Q: The target is a HypC/HybG/HupF family hydrogenase formation chaperone from Actinomycetota.

Target sequence: MCLGIPARVVAVADGDARVADVETGSTRRRVSLDMLPAGGKRVEAGDWVVVHMGFAMDAIGADEAMDILRSMAELGMAEGVGIPETAAE

Starting minibinder: SSTADRLWEKAEALAEEIEEKLEKSDGKNSKKKKVLKIFLNTALNSAPNFKKLLDDDDEISEDEKEELIENFIDFLEEILEFIESQ

Predicted structure:
Amino acid sequence: MCLGIPARVVAVADGDARVADVETGSTRRRVSLDMLPAGGKRVEAGDWVVVHMGFAMDAIGADEAMDILRSMAELGMAEGVGIPETAAE
Amino acid sequence: SSTADRLWEKAEALAEEIEEKLEKSDGKNSKKKKVLKIFLNTALNSAPNFKKLLDDDDEISEDEKEELIENFIDFLEEILEFIESQ
């Protein structure tokens, strides 16, 4: 299941390249920012985004991100989230 | 371009289908429905700006535009599959 995982921006790449390092729990990924709305808003370190297939789809609030991650863990959908996994099958 | 236009038509149809199915879904799995509403709202909130970005930006190649639209379609398809898989 790859519906989109909230991730916290760790760093934004140099230059005009639209790439950021993000993390969910202990998992780090590089993601493209190309799908975020153009304009004046830029994500910064500490912001939260929803990630799908290597793209940041939208910026979200920290409270929303934690609600999503909590709900995903309760549904057994969590991969690489900060909430402990259940290893049972 | 006709390819990008066809991809956008598919995306719009998927979004409409998802909205209908989410509205009609049983309340038996309210946590699943809550998560799906958040992901659908994320997609719907980003879609108008995303489409305007692609329409207005002449520096993005046609192949890049198509790849971005296909990624957006894949996101919508995964939402639909999750609704249907349970």

A: All structures and binding effects here are computed, not measured.

Q: Binder Phe75, in helix 3, touches target Leu3, His52 and Met57. Does changing phenylalanine 75 to leucine make the binder attach better?

A: No, it is predicted to attach less well. No reliable binding pose emerges, so the aromatic ring may be needed to cover this patch.

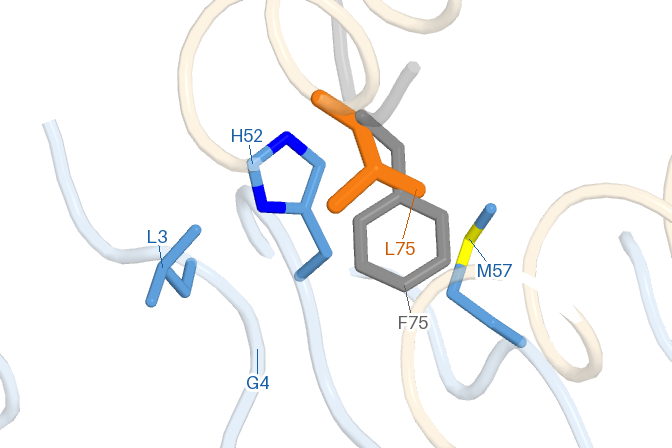
Phenylalanine 75 (gray) to leucine (orange), with target Leu3, His52 and Met57 (blue). Dashes in these pictures mark polar contacts in a single prediction; the text follows the consensus of the predictions, so the two can differ.

Q: Binder Leu53, in helix 2, grazes target Asp34. Is leucine 53 to isoleucine a downgrade?

A: No, the predicted move is essentially lateral, so the template stays. Isoleucine meets target Pro37 instead, apparently an even trade.

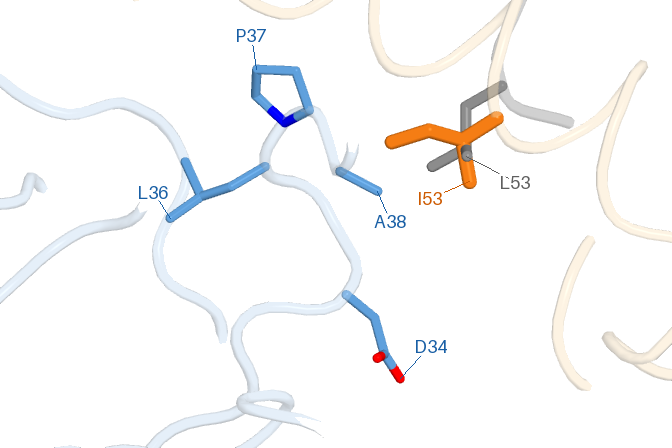
Leucine 53 to isoleucine, with target Asp34 and Pro37.

Q: In helix 2, binder Val35 touches target Ser71, and binder Ile38 target Ile68. What do valine 35 to isoleucine and isoleucine 38 to phenylalanine do to binding?

A: They greatly improve predicted binding, and this mutant becomes the template. The isoleucine reaches target Ser71, Met72 and Met77, and the ring spans Pro6, Val50, Ile60, Glu64 and Ile68. Larger side chains probably fill this mostly nonpolar surface better, though neither can be credited alone.

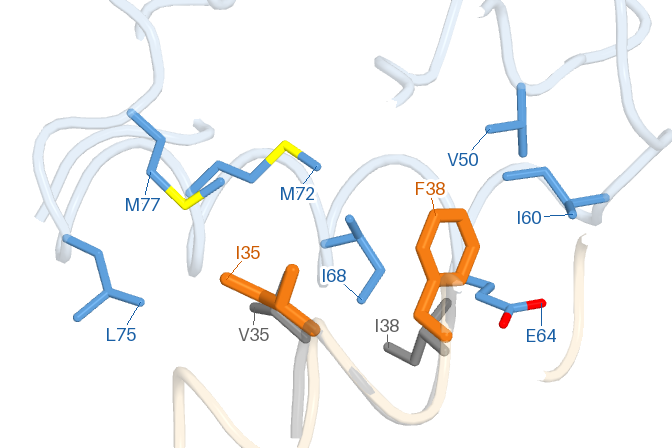
Valine 35 to isoleucine and isoleucine 38 to phenylalanine, with target Val50, Ile68 and Met72.

Q: Binder Asn41, in helix 2, has no lasting target contact. Does binding get worse or better with asparagine 41 to tyrosine?

A: Worse, the prediction says. Tyrosine finds no partner either, and binder Asn45 loses its hydrogen bond to target Asp58, suggesting an indirect effect.

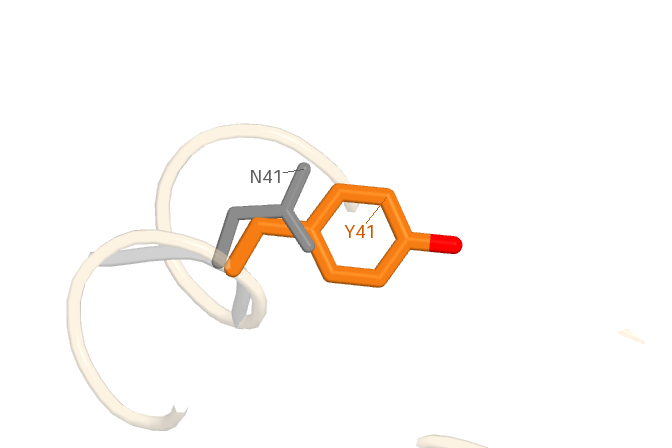
Asparagine 41 to tyrosine, with no target residue near enough to draw.

Q: Binder Phe38 nestles among target Pro6, Val50, Ile60, Glu64 and Ile68. Is phenylalanine 38 to tryptophan good or bad for binding?

A: Very bad, as modelled. Tryptophan hydrogen-bonds to target Glu64 but leaves Ile60, and hydrogen bonds to target Ser71 and Asp58 disappear. The bulkier ring may displace helix 2.

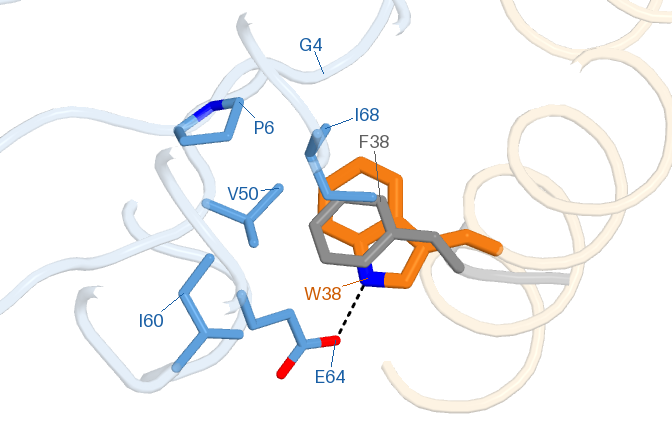
Phenylalanine 38 to tryptophan, with target Ile60, Glu64 and Ile68.

Q: Next to Phe38 in that pocket, binder Thr42 touches target Val50 and Met57. Do phenylalanine 38 to arginine and threonine 42 to phenylalanine improve attachment?

A: No, weaker attachment is expected. Arginine forms a salt bridge with target Glu64, and the new ring covers Val50, Asp58, Ile60 and Ile68. Binder Lys34, however, loses its bonds to target Asp67 and Ser71. The gains probably cannot offset that and the loss of the original ring.

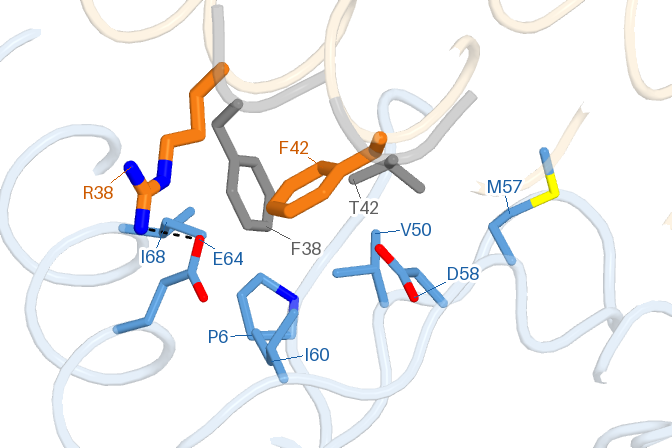
Phenylalanine 38 to arginine and threonine 42 to phenylalanine, with target Val50 and Glu64.

Q: Binder Ile35 rests against target Ser71, Met72 and Met77. Is isoleucine 35 to methionine a downgrade?

A: Yes, a predicted downgrade. Methionine keeps those partners and adds target Ile68, but binder Phe38 slips off target Pro6. A stiffer, branched side chain may seat the helix better.

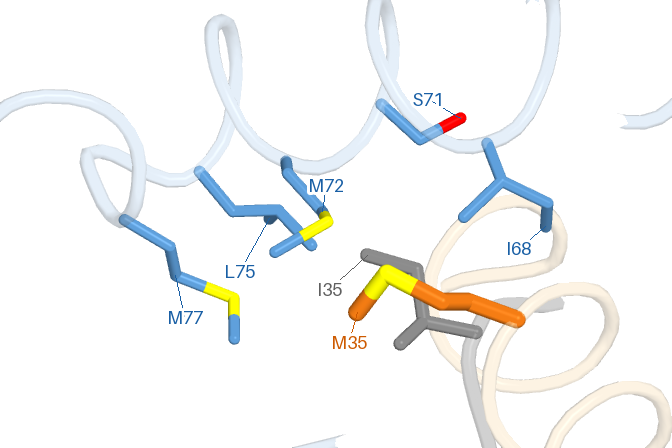
Isoleucine 35 to methionine, with target Ile68, Ser71 and Met72.

Q: Binder Ile35 thus keeps its patch, while Asn45, also in helix 2, hydrogen-bonds to target Asp58. How do isoleucine 35 to histidine and asparagine 45 to arginine affect binding?

A: They severely impair predicted binding, leaving no dependable pose. Polar histidine may suit the target's methionines poorly, but arginine could also be responsible.

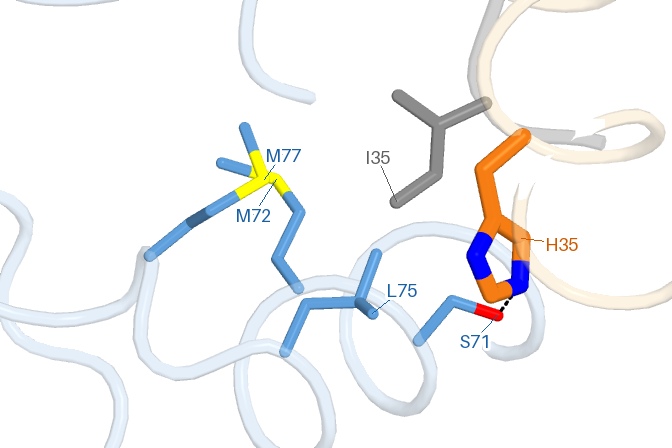
Isoleucine 35 to histidine, with target Ser71, Met72 and Met77.

Q: Binder Leu68, in helix 3, touches target Asp34, Met35 and Phe55. Is binding worse or better with leucine 68 to phenylalanine, plus isoleucine 35 to alanine at the methionine patch?

A: Far worse, by prediction, and the binder cannot be placed with confidence. Alanine may leave a gap, phenylalanine may crowd its neighbours, or both.

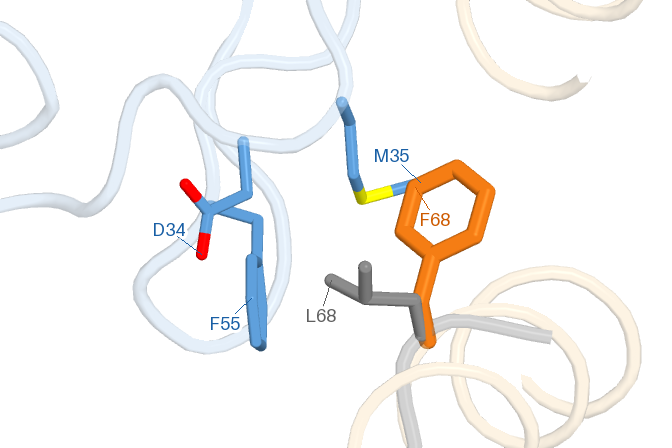
Leucine 68 to phenylalanine, laid onto the template's pose, with target Asp34, Met35 and Phe55.

Q: Binder Ile79, in helix 3, only brushes target Leu3. Good or bad: isoleucine 79 to threonine?

A: Very bad for computed binding. Threonine also brushes Leu3, but binder Asp74 loses its hydrogen bond to target His52. The contacts hardly explain so large a drop; a small polar residue might unsettle the binder's own packing.

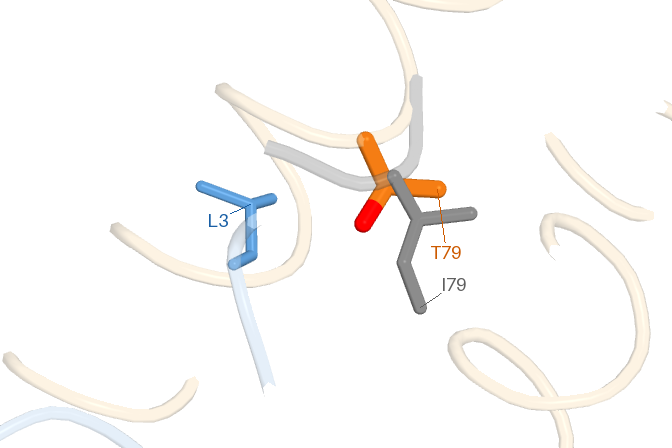
Isoleucine 79 to threonine, with target Leu3.

Q: From that same glancing contact, does isoleucine 79 to leucine make the binder attach better?

A: Yes, it is predicted to attach better and becomes the template. Leucine settles against target Leu3, and binder Asn71 gains a hydrogen bond to target His52. Branching farther from the backbone probably improves the nonpolar fit.

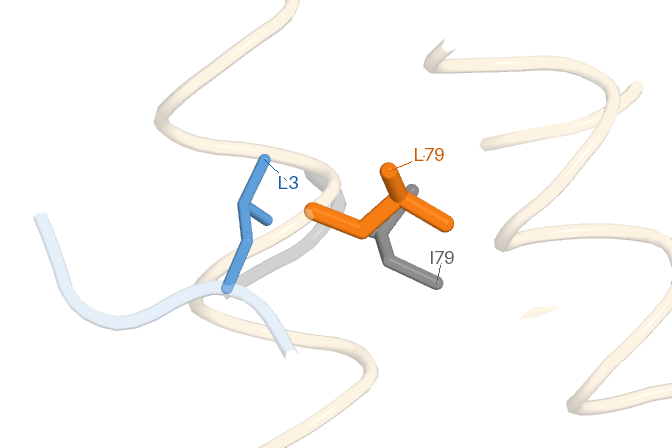
Isoleucine 79 to leucine, with target Leu3.

Q: Binder Asp74 hydrogen-bonds to target His52, and neighbouring Phe75 touches target His52 and Met57. Is aspartate 74 to asparagine with phenylalanine 75 to glutamine a downgrade?

A: Yes, a steep one in the prediction. Asparagine makes no lasting contact, and glutamine touches target Leu3 and His52 but misses Met57. Losing the charge, the ring or both could explain it.

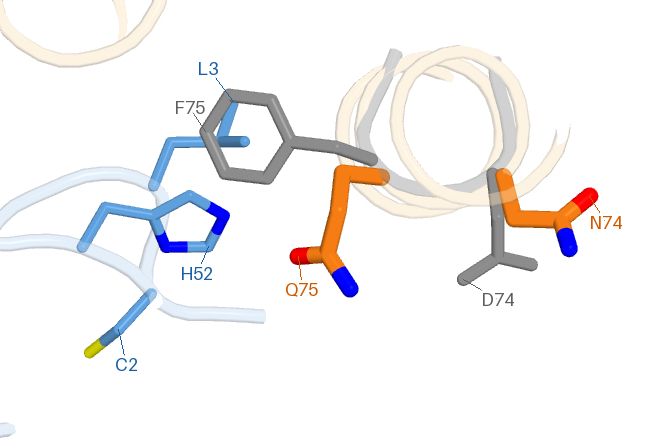
Aspartate 74 to asparagine and phenylalanine 75 to glutamine, the template laid onto the new pose, with target Leu3 and His52.

Q: Binder Asn71, in helix 3, bonds to target His52 and touches Phe55. Briefly: asparagine 71 to valine and binding?

A: It improves modelled binding, giving a new template. Valine gives up the hydrogen bond and lies against target Met53 and Phe55, which seem to prefer a nonpolar neighbour.

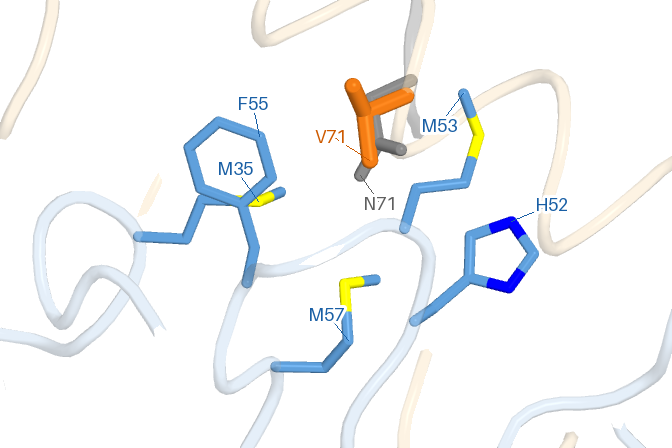
Asparagine 71 to valine, with target His52, Met53 and Phe55.

Q: In helix 2, binder Phe39 touches target Leu3, Gly4, Val50 and Met72, and binder Thr42 shares Val50. Worse or better with phenylalanine 39 to isoleucine and threonine 42 to valine?

A: Much worse, as computed. Isoleucine retains only target Leu3, while valine touches Val50 and Asp58. The ring's lost reach is a plausible cause, though the substitutions come together.

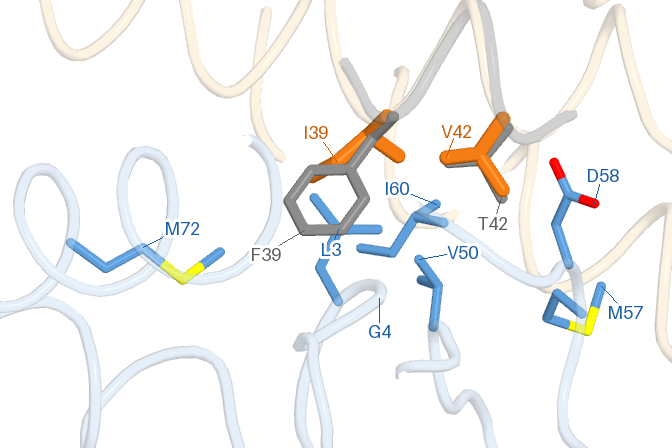
Phenylalanine 39 to isoleucine and threonine 42 to valine, with target Leu3, Val50 and Met72.

Q: Binder Glu78, in helix 3, touches target Met1 and hydrogen-bonds to the backbone of Cys2. Good or bad: glutamate 78 to tyrosine?

A: Very bad for predicted binding. Tyrosine touches both residues and shifts the hydrogen bond to the backbone of target Leu3, while binder Ser46 leaves target Asp58. These changes do not readily explain the size of the loss.

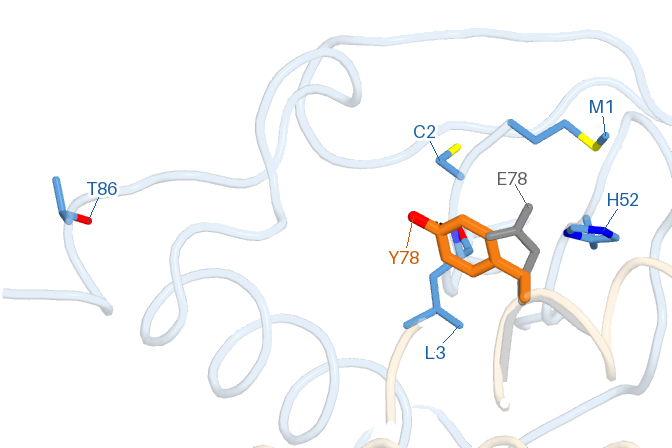
Glutamate 78 to tyrosine, with target Met1, Cys2 and Leu3.

Q: Binder Thr42 touches target Val50, while binder Glu64, in helix 3, has no steady partner. Do threonine 42 to valine and glutamate 64 to histidine improve attachment?

A: Yes, this mutant is expected to attach better and is kept. Valine stays on target Val50, and histidine hydrogen-bonds to target Asp34. A better nonpolar match or relief of charge repulsion near Asp34 could contribute.

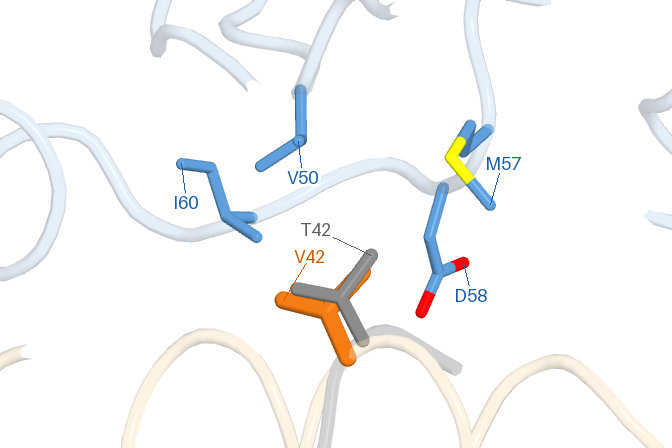
Threonine 42 to valine, with target Val50, Met57 and Asp58.

Q: Which design is best overall?

A: That last mutant, predicted to bind far better than the start. It carries the new residues Ile35, Phe38, Val42, His64, Val71 and Leu79.

Final sequence: SSTADRLWEKAEALAEEIEEKLEKSDGKNSKKKKILKFFLNVALNSAPNFKKLLDDDDEISEDHKEELIEVFIDFLEELLEFIESQ

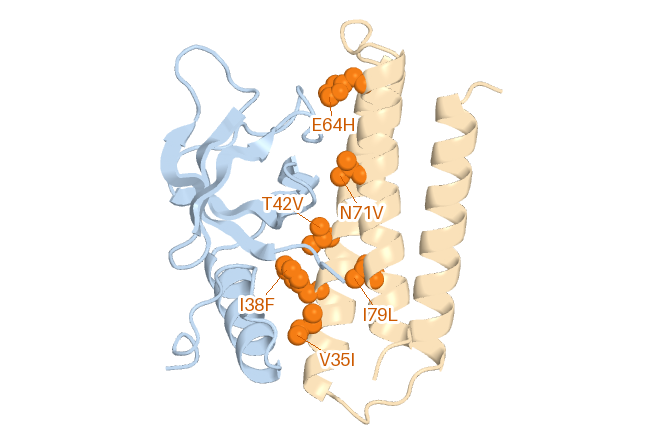
The final complex, target pale blue and binder pale orange, with substituted side chains as orange spheres.

Q: What does this target want from a binder?

A: The predictions favor a closely fitted nonpolar face. On binder helix 2, that means isoleucine at 35 against target Met72, phenylalanines at 38 and 39 around target Val50 and Ile68, and a compact residue at 42. On helix 3, they favor leucine at 68 and valine at 71 by target Met35 and Phe55, phenylalanine at 75 over target His52 and Met57, and leucine at 79.

Around that face, the favored design has binder Lys31, Lys34, His64, Asp74 and Glu78 making polar bonds to target Glu74, Asp67, Asp34, His52 and Cys2, respectively.

The predictions argue against replacing those three phenylalanines, and against methionine at 35, threonine at 79 or tyrosine at 41 or 78. Extra bulk or an extra contact does not by itself improve predicted binding.